# An antibody Fv against fructose-6-phosphate aldolase

The target is fructose-6-phosphate aldolase from Bacteroidota, possibly a single domain of it: MYIIKVKGKAKIPDYIQLRDDNFVLIAYFRADRPLKNLDKYGLEGKEEALQEVINQLPFGKIQALDI

The starting Fv, with heavy (HC) and light (LC) chains each numbered sequentially: VH: EVQLVESGGGLVQPGGSLRLSCAASGFTLSDHFTNWVRQAPGKGLEWVGEIYSRQLGGTTHYAESVKGRFTISRDDSKNSLYLQMNSLKTEDTAVYYCARLKIDYFSDDPELEFESPWGQGTTVTVSS VL: DIVMTQTPLSLSVTPGQPASISCKSSQSLGEDDDGRVFNWVLQKPGQSPQRLIYEASYRDSGVPDRFSGSGSGTDFTLKISRVEAEDVGVYYCMQYLRLTTFGQGTKLEIK

Modelled complex:
């Protein structure tokens, strides 16, 4: 699974993308809101670890998600 | 001006093969997501598949109805997209469009990301 | 696959009157109220399809302000405040979460 932090433009806020191993977009959510519904993506119970990854992730970097 | 132009359509018997081409101008195909979409006579639009940008690995993805029979490829030196269609069925009869459908907000060229060009289409007829 | 269901499939409108087209997805298209993977596409008679609305609510360049899009999650709406003769064609909703799918289309005709 991959994670990408996308810089917002104009009225569009910053977003997080989750993509599978073939880069298919499986989730997107605002970077400025609490994490929710992570069970749908196999990340149940990993909210704090994911938030730490998001906080340190540079914009536009395609990064493997190893949590 | 961004532009997509399809070619290679024609009449083919069931079980036959055909290769469609899509030439791009005004932008670099490998920087974007590019799709094949088809429209059967008197019917709606049906997504066929896509090839991802080089930044996202150039991976290919297909609708279930064509998976295993159709193959999308890209030739960067010709700035062209291809659809290889094998084991054609009468239900594959359609006008085939190449198109950009997605906005990619992390691309290096944000103005080109908002463009959504479609070609004029090329007609494929699968009939005995 | 995410199924996109449009209603109505056909619409006959007197010029100057409003029109409304609904599109429902079989799965939520996002956790937030922004419709980032949802577009409206118009195919005018004898033409290739063209994007009309992106991200559920943003008009493409050259699209008149009588067109407005709204919605999020599973429910999306396209409204035309005052239909004109040039608006005839088939309107498709589409989404690109995971794989791309289109609605069945809504044919708009002038009465």
């Amino acid at each position: 699974m991959y994670i990408i932090k996308v810089k917002g433009k104009a009225k569009i806020p910053d977003y997080i993308q989750l993509r599978d191993d073939n880069f298919v977009l499986i989730a997107y959510f605002r970077a400025d809101r609490p994490l929710k519904n992570l069970d749908k993506y196999g990340l149940e119970g990993k909210e704090e670890a994911l938030q730490e990854v998001i906080n340190q992730l540079p914009f536009g970097k395609i990064q493997a998600l190893d949590i | 001006e961004v532009q997509l132009v399809e070619s290679g359509g024609g009449l083919v018997q069931p079980g036959g093969s055909l290769r469609l081409s899509c030439a791009a101008s005004g932008f670099t195909l490998s920087d974007h997501f590019t799709n094949w979409v088809r429209q059967a006579p008197g019917k709606g639009l049906e997504w066929v598949g896509e090839i991802y940008s080089r930044q996202l690995g150039g991976t290919t993805h297909y609708a279930e109805s064509v998976k295993g029979r159709f193959t999308i490829s890209r030739d960067d030196s010709k700035n062209s997209l291809y659809l290889q269609m094998n084991s054609l069925k009468t239900e594959d009869t359609a006008v085939y469009y190449c198109a950009r459908l997605k906005i990619d907000y992390f691309s290096d060229d944000p103005e080109l990301e908002f463009e959504s060009p479609w070609g004029q289409g090329t007609t494929v007829t699968v009939s005995s | 696959d995410i199924v996109m269901t449009q209603t109505p499939l056909s619409l006959s409108v007197t010029p100057g009157q409003p029109a409304s087209i609904s599109c429902k997805s079989s799965q939520s298209l996002g956790e937030d109220d922004d419709g980032r993977v949802f577009n409206w596409v118009l195919q005018k008679p004898g033409q290739s399809p063209q994007r009309l609305i992106y991200e559920a609510s943003y008009r493409d360049s050259g699209v008149p302000d009588r067109f407005s899009g709204s919605g999020s999650g599973t429910d999306f709406t396209l409204k035309i405040s005052r239909v004109e003769a040039e608006d005839v064609g088939v309107y498709y909703c589409m989404q690109y979460l995971r794989l791309t799918t289109f609605g069945q289309g809504t044919k708009l005709e002038i009465k």

All structures and binding outcomes described here are computed predictions, and none has been measured.

## The light chain at target Y15 and Y28

The first mutant, LC R36P/E55Y/Y58N, ranks higher than the start. LC E55 only grazes target I12, whereas tyrosine packs against target I12, Y15 and Y28 and hydrogen-bonds to Y28. LC P36 keeps arginine's contacts with both target tyrosines, and LC N58 settles against target I12. An aromatic ring plausibly suits this largely nonpolar patch better than a carboxylate, though no mutation is tested alone. All three carry forward.

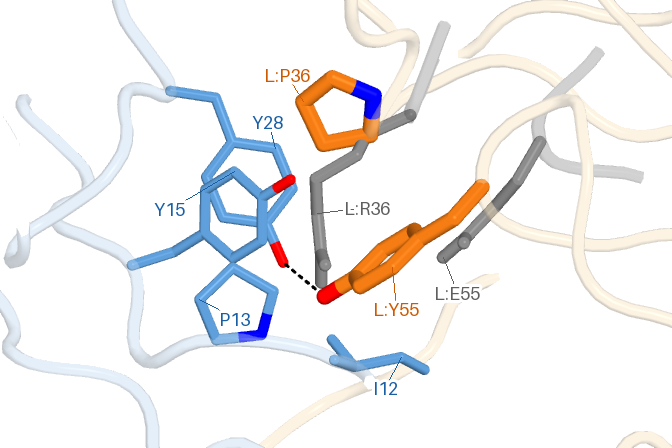
LC R36P/E55Y near target I12, Y15 and Y28, with old side chains gray, new ones orange and target residues blue. Each close-up shows one of several predicted models, with close polar atoms joined by dashes; the discussion ignores those that don't recur across predictions.

## The heavy chain at target K7, K9 and F23

With HC F114Y, predicted binding is stronger. Phenylalanine lies against target K9 and I12. Tyrosine keeps the K9 contact and hydrogen-bonds to the backbone of target K7, so the added hydroxyl probably helps by giving the ring a polar anchor. The mutation is kept.

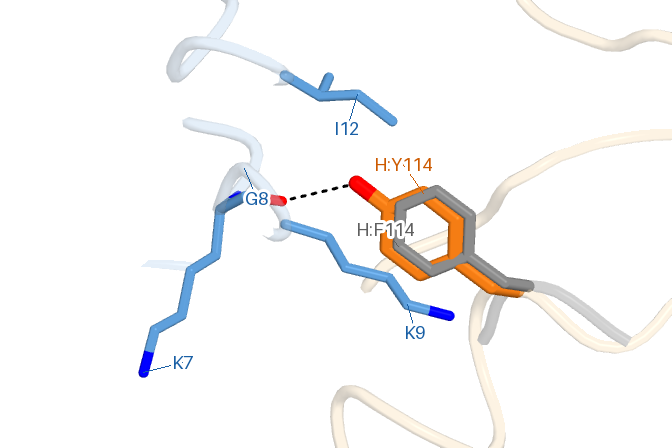
HC F114Y beside target K7, G8, K9 and I12.

HC G57W ranks about level with the best design so far. Tryptophan rests on target F23, which glycine hardly reaches, and HC T59 and H61 gain contacts nearby. However, HC Q55 loses its hydrogen bonds to the target backbone at G60 and I62. Gains and losses may cancel, and glycine stays.

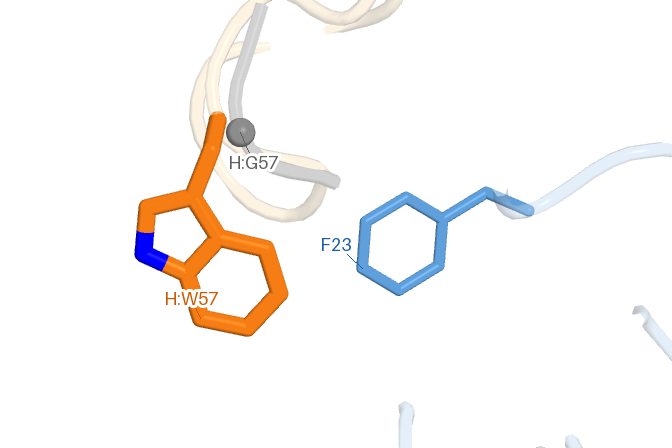
HC G57W beside target F23.

## CDR-L1 and the surrounding loops

LC D34L is predicted to bind worse. Aspartate hydrogen-bonds to target Y15 and touches target R30. Leucine packs against target P13 and Y15, but its side chain cannot form a hydrogen bond, which suggests that polarity matters more here than nonpolar surface.

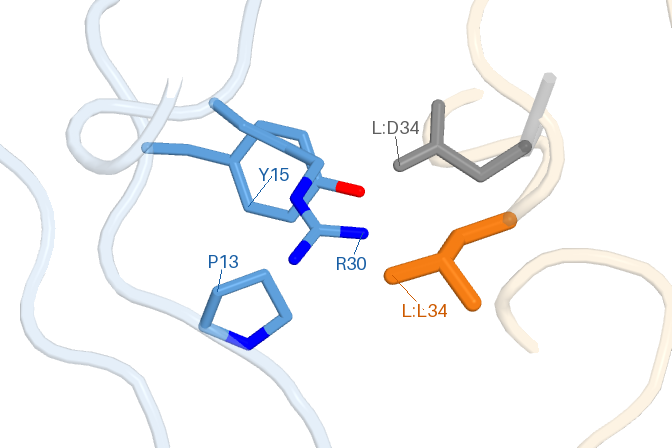
LC D34L among target P13, Y15 and R30.

Under HC Y105L with LC D33W/Y55V, the modelled interface deteriorates sharply. HC L105 still meets target V6, but LC W33 gives up a salt bridge to target R33. LC V55 loses tyrosine's packing and hydrogen bond, retaining only a glancing contact with target I12. The light-chain losses seem the likelier cause.

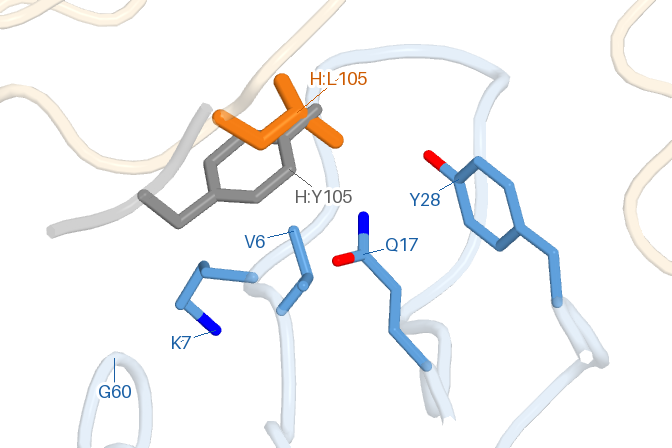
HC Y105L with target V6, K7, Q17 and Y28.

## CDR-H3, CDR-H2 and their neighbors

HC E113R leaves predicted binding about the same. Glutamate has no stable partner in the best design so far, while arginine lies along target K7 and hydrogen-bonds to its backbone. HC Q55 again lets go of target G60 and I62, perhaps offsetting the gain. The mutant is set aside.

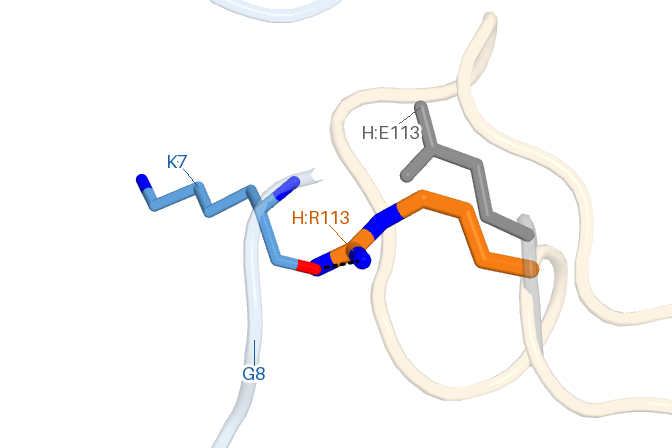
HC E113R next to target K7 and G8.

Combining HC G57W/E113R with LC Y96H gives far weaker predicted binding. The Fv docks differently: HC W57 sits on target I4 and I62, and HC R113 merely brushes target I12. LC Y96 packs against target L25, but histidine finds no lasting contact. Since each heavy-chain mutation is neutral alone, suspicion falls on the histidine, although the combination could be responsible.

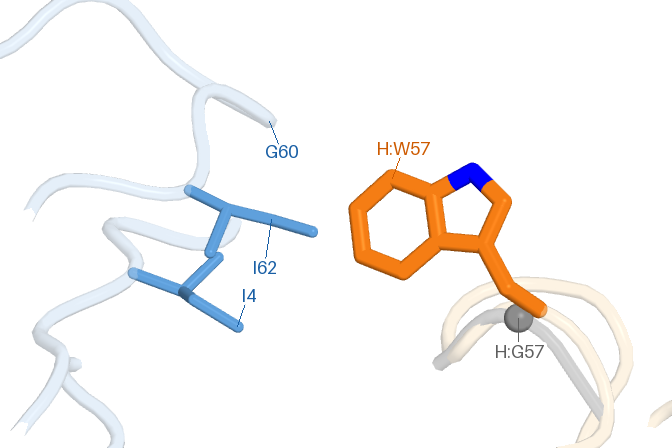
HC G57W near target I4, G60 and I62, with the old binder overlaid on the new pose.

HC S107T makes little difference to the ranking. Neither serine nor threonine engages the target consistently, so the extra methyl group presumably has nothing to act on. Serine stays.

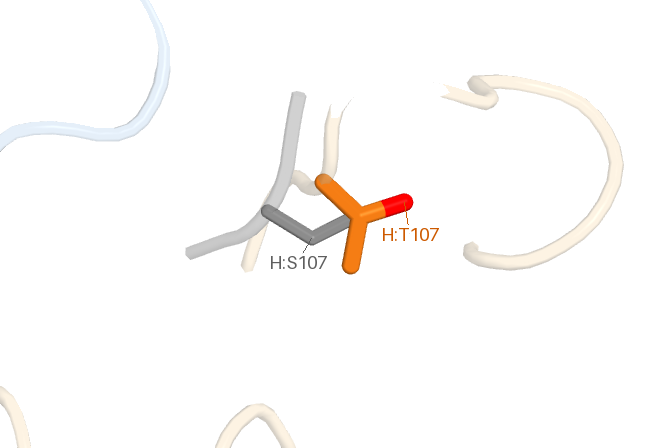
HC S107T, with no target residue near enough to draw.

HC F33D/G57W/E113R with LC F38L is predicted to bind better. HC W57 packs against target F23 and I62, while HC R113 and H61 hydrogen-bond to the target backbone at K7 and N22, respectively. HC D33 largely gives up phenylalanine's contact with target R19, and LC position 38 has no steady contact before or after.

The contacts do not fully explain the gain, since the tryptophan and arginine each make similar ones alone without benefit. All four mutations carry forward as the best design so far.

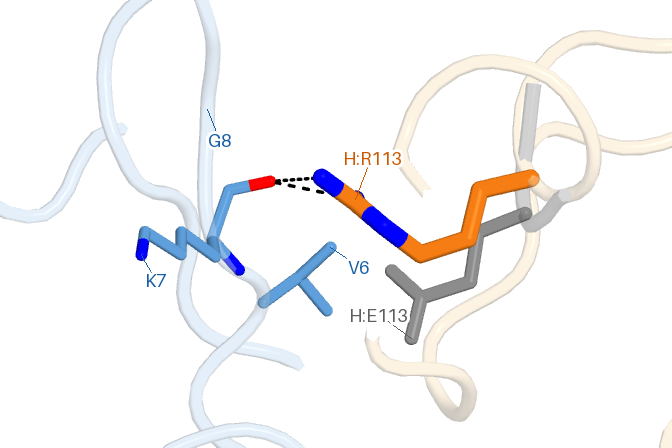
HC E113R alongside target V6, K7 and G8.

## Around target L25 to Y28

HC G58S/R113W with LC P36M/Y55E ranks far lower. LC E55 still hydrogen-bonds to target Y28 but no longer covers target I12 and Y15, and LC M36 only skims target Y28. HC W113 touches target K7 without arginine's backbone hydrogen bond, while HC S58 stays out of contact. Uncovering the aromatic patch is a likely part of the cost.

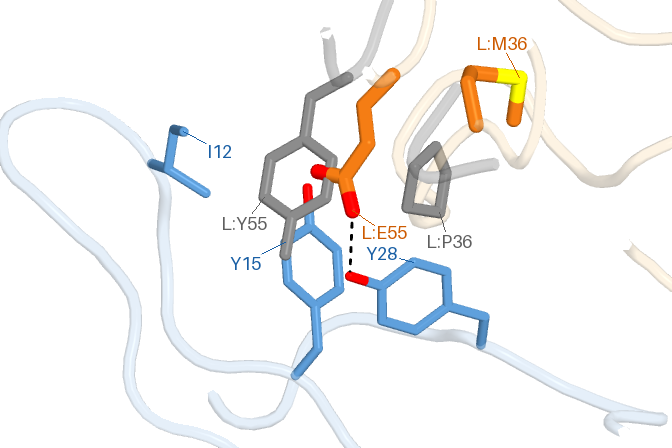
LC P36M/Y55E facing target I12, Y15 and Y28.

Predicted binding is weaker for HC F106N/Y114E with LC P36L/L97Y. HC E114 gains a salt bridge to target K9 but loses target I12, and LC Y97 gains a hydrogen bond to the backbone of target I26 but leaves target L25. LC L36 and HC N106 keep their predecessors' contacts. Elsewhere, LC D34 disengages from target Y15 and R30. The new polar bonds apparently do not repay these losses.

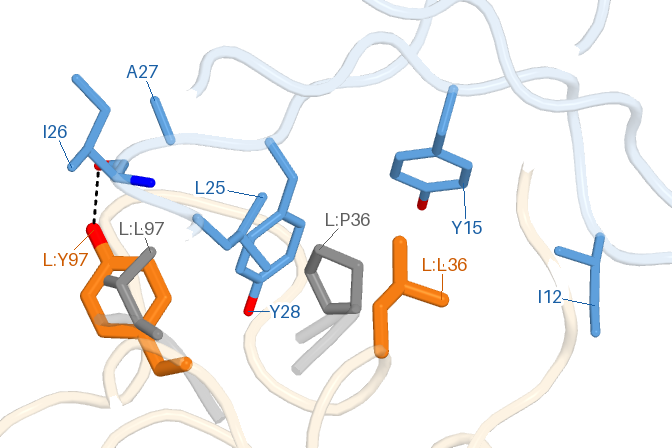
LC P36L/L97Y with target Y15, L25, I26 and Y28.

With LC D34L/Y54F/Y96G, the modelled interface deteriorates greatly. LC F54 preserves the contact with target I12, but LC G96 lacks the ring that lies against target L25 and Y28. LC L34 packs more widely at the price of the hydrogen bond to target Y15, and LC P36 comes away from both target tyrosines. Broader packing at one position seems a poor substitute for the fit of these loops together.

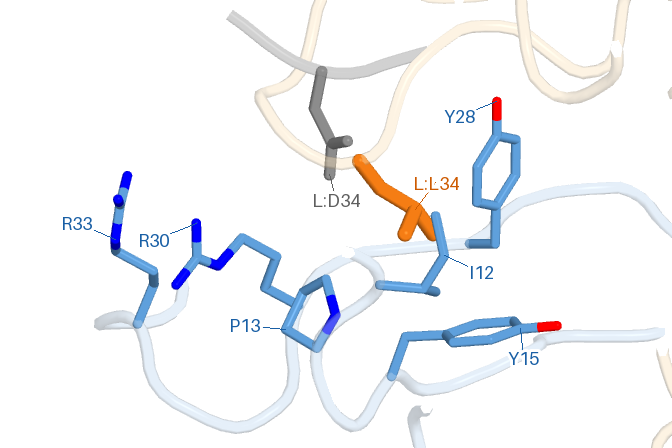
LC D34L amid target P13, Y15, Y28 and R30.

## Across both chains

HC Y52F/Y105R/F106Q/Y114A is predicted to bind much worse. HC F52 keeps target F23 and adds V24, HC R105 shifts from target I4 to V6, and HC position 106 remains marginal. HC A114 loses tyrosine's contacts with target K9 and I12, while LC D34 and P36 release target Y15. Removing the ring at HC 114 is a plausible contributor, though its effect is not isolated.

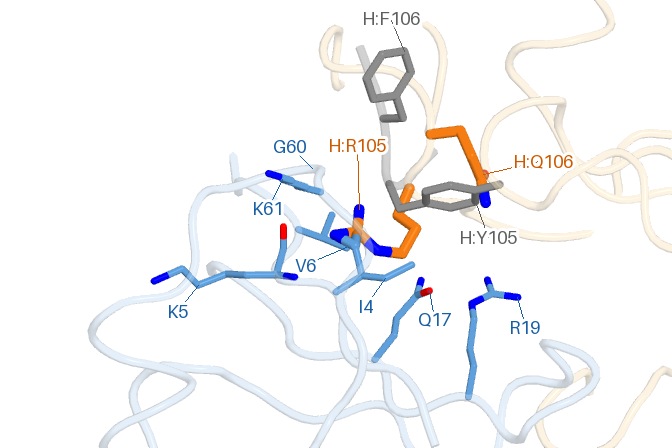
HC Y105R/F106Q near target I4, V6, R19 and G60.

HC L56G with LC E31H/Y96N/R98V ranks much lower. No reliable bound arrangement emerges, so only the old contacts offer clues. HC L56 packs against target R19, F23 and I62, LC E31 pairs with target K40, and LC Y96 covers target L25 and Y28. LC R98 bonds to target L25 backbone to backbone. Changing all of these together may remove too much support.

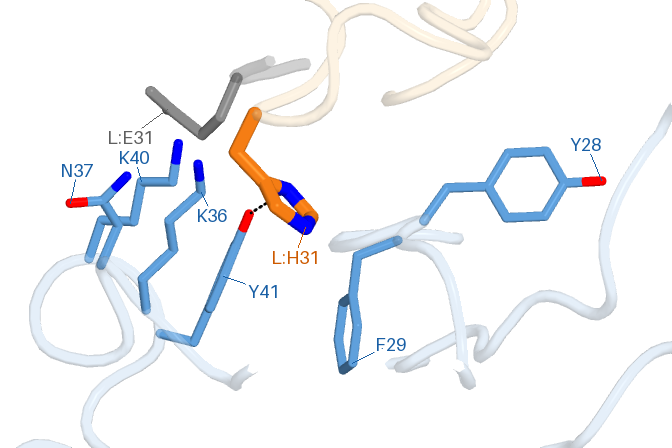
LC E31H with target K36, N37, K40 and Y41.

For HC Y114A with LC D34F/P36D, predicted binding is far weaker. HC A114 again falls out of contact. LC F34 spreads across the patch around target Y15 but lacks aspartate's hydrogen bond. LC D36 scarcely reaches target Y28, and LC Y55 loses both target tyrosines. A carboxylate in place of proline probably suits this aromatic surface poorly.

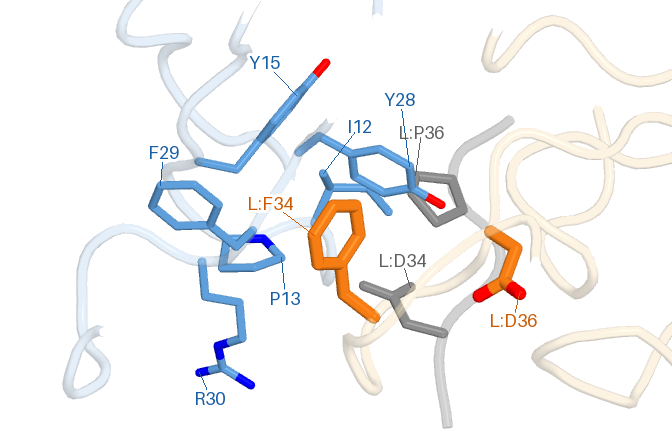
LC D34F/P36D near target I12, Y15, Y28 and R30, with the old binder overlaid on the new pose.

## The whole interface

The best design overall carries HC F33D/G57W/E113R/F114Y and LC R36P/F38L/E55Y/Y58N. It ranks far higher than the start, and its interface is predicted with confidence.

Its sequence: VH: EVQLVESGGGLVQPGGSLRLSCAASGFTLSDHDTNWVRQAPGKGLEWVGEIYSRQLWGTTHYAESVKGRFTISRDDSKNSLYLQMNSLKTEDTAVYYCARLKIDYFSDDPELRYESPWGQGTTVTVSS VL: DIVMTQTPLSLSVTPGQPASISCKSSQSLGEDDDGPVLNWVLQKPGQSPQRLIYYASNRDSGVPDRFSGSGSGTDFTLKISRVEAEDVGVYYCMQYLRLTTFGQGTKLEIK

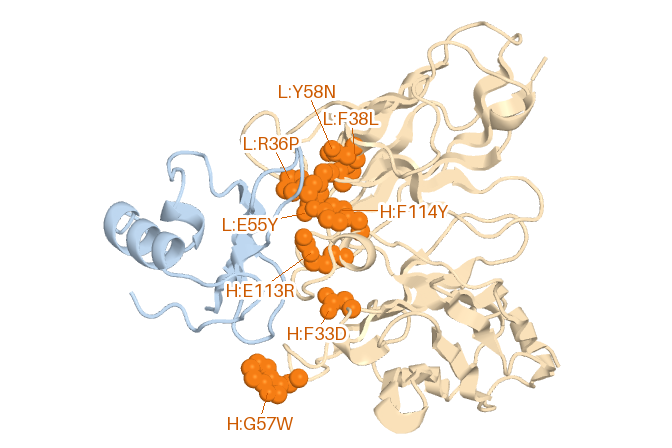
The final complex, with the target pale blue, the binder pale orange and side chains that differ from the start as orange spheres.

The predictions favor rings around target I12, Y15, L25 and Y28: tyrosines at LC 55 and 96 and a compact proline at LC 36. Beside that patch they favor acidic side chains, with LC D34 hydrogen-bonding to target Y15 and LC E31 and D32 pairing with target K40, R33 and K36. LC L97 and the backbone of LC R98 hold the target around L25.

On the heavy chain, the clearest preference is tyrosine at HC 114, next to target K9. The favored design also sets large hydrophobic or aromatic side chains, HC Y52, L56 and W57, against target F23, and reaches the backbone of target K7 with HC R113. The tryptophan and arginine are supported only as part of a combination.

The predictions argue against a hydrophobic replacement for LC D34. With less certainty, because the mutations come in groups, they also disfavor shrinking the tyrosines at LC 55, LC 96 and HC 114, or placing a charge at LC 36 or 55. Overall, they favor additions that leave the packing and hydrogen bonds around target Y15 and Y28 intact.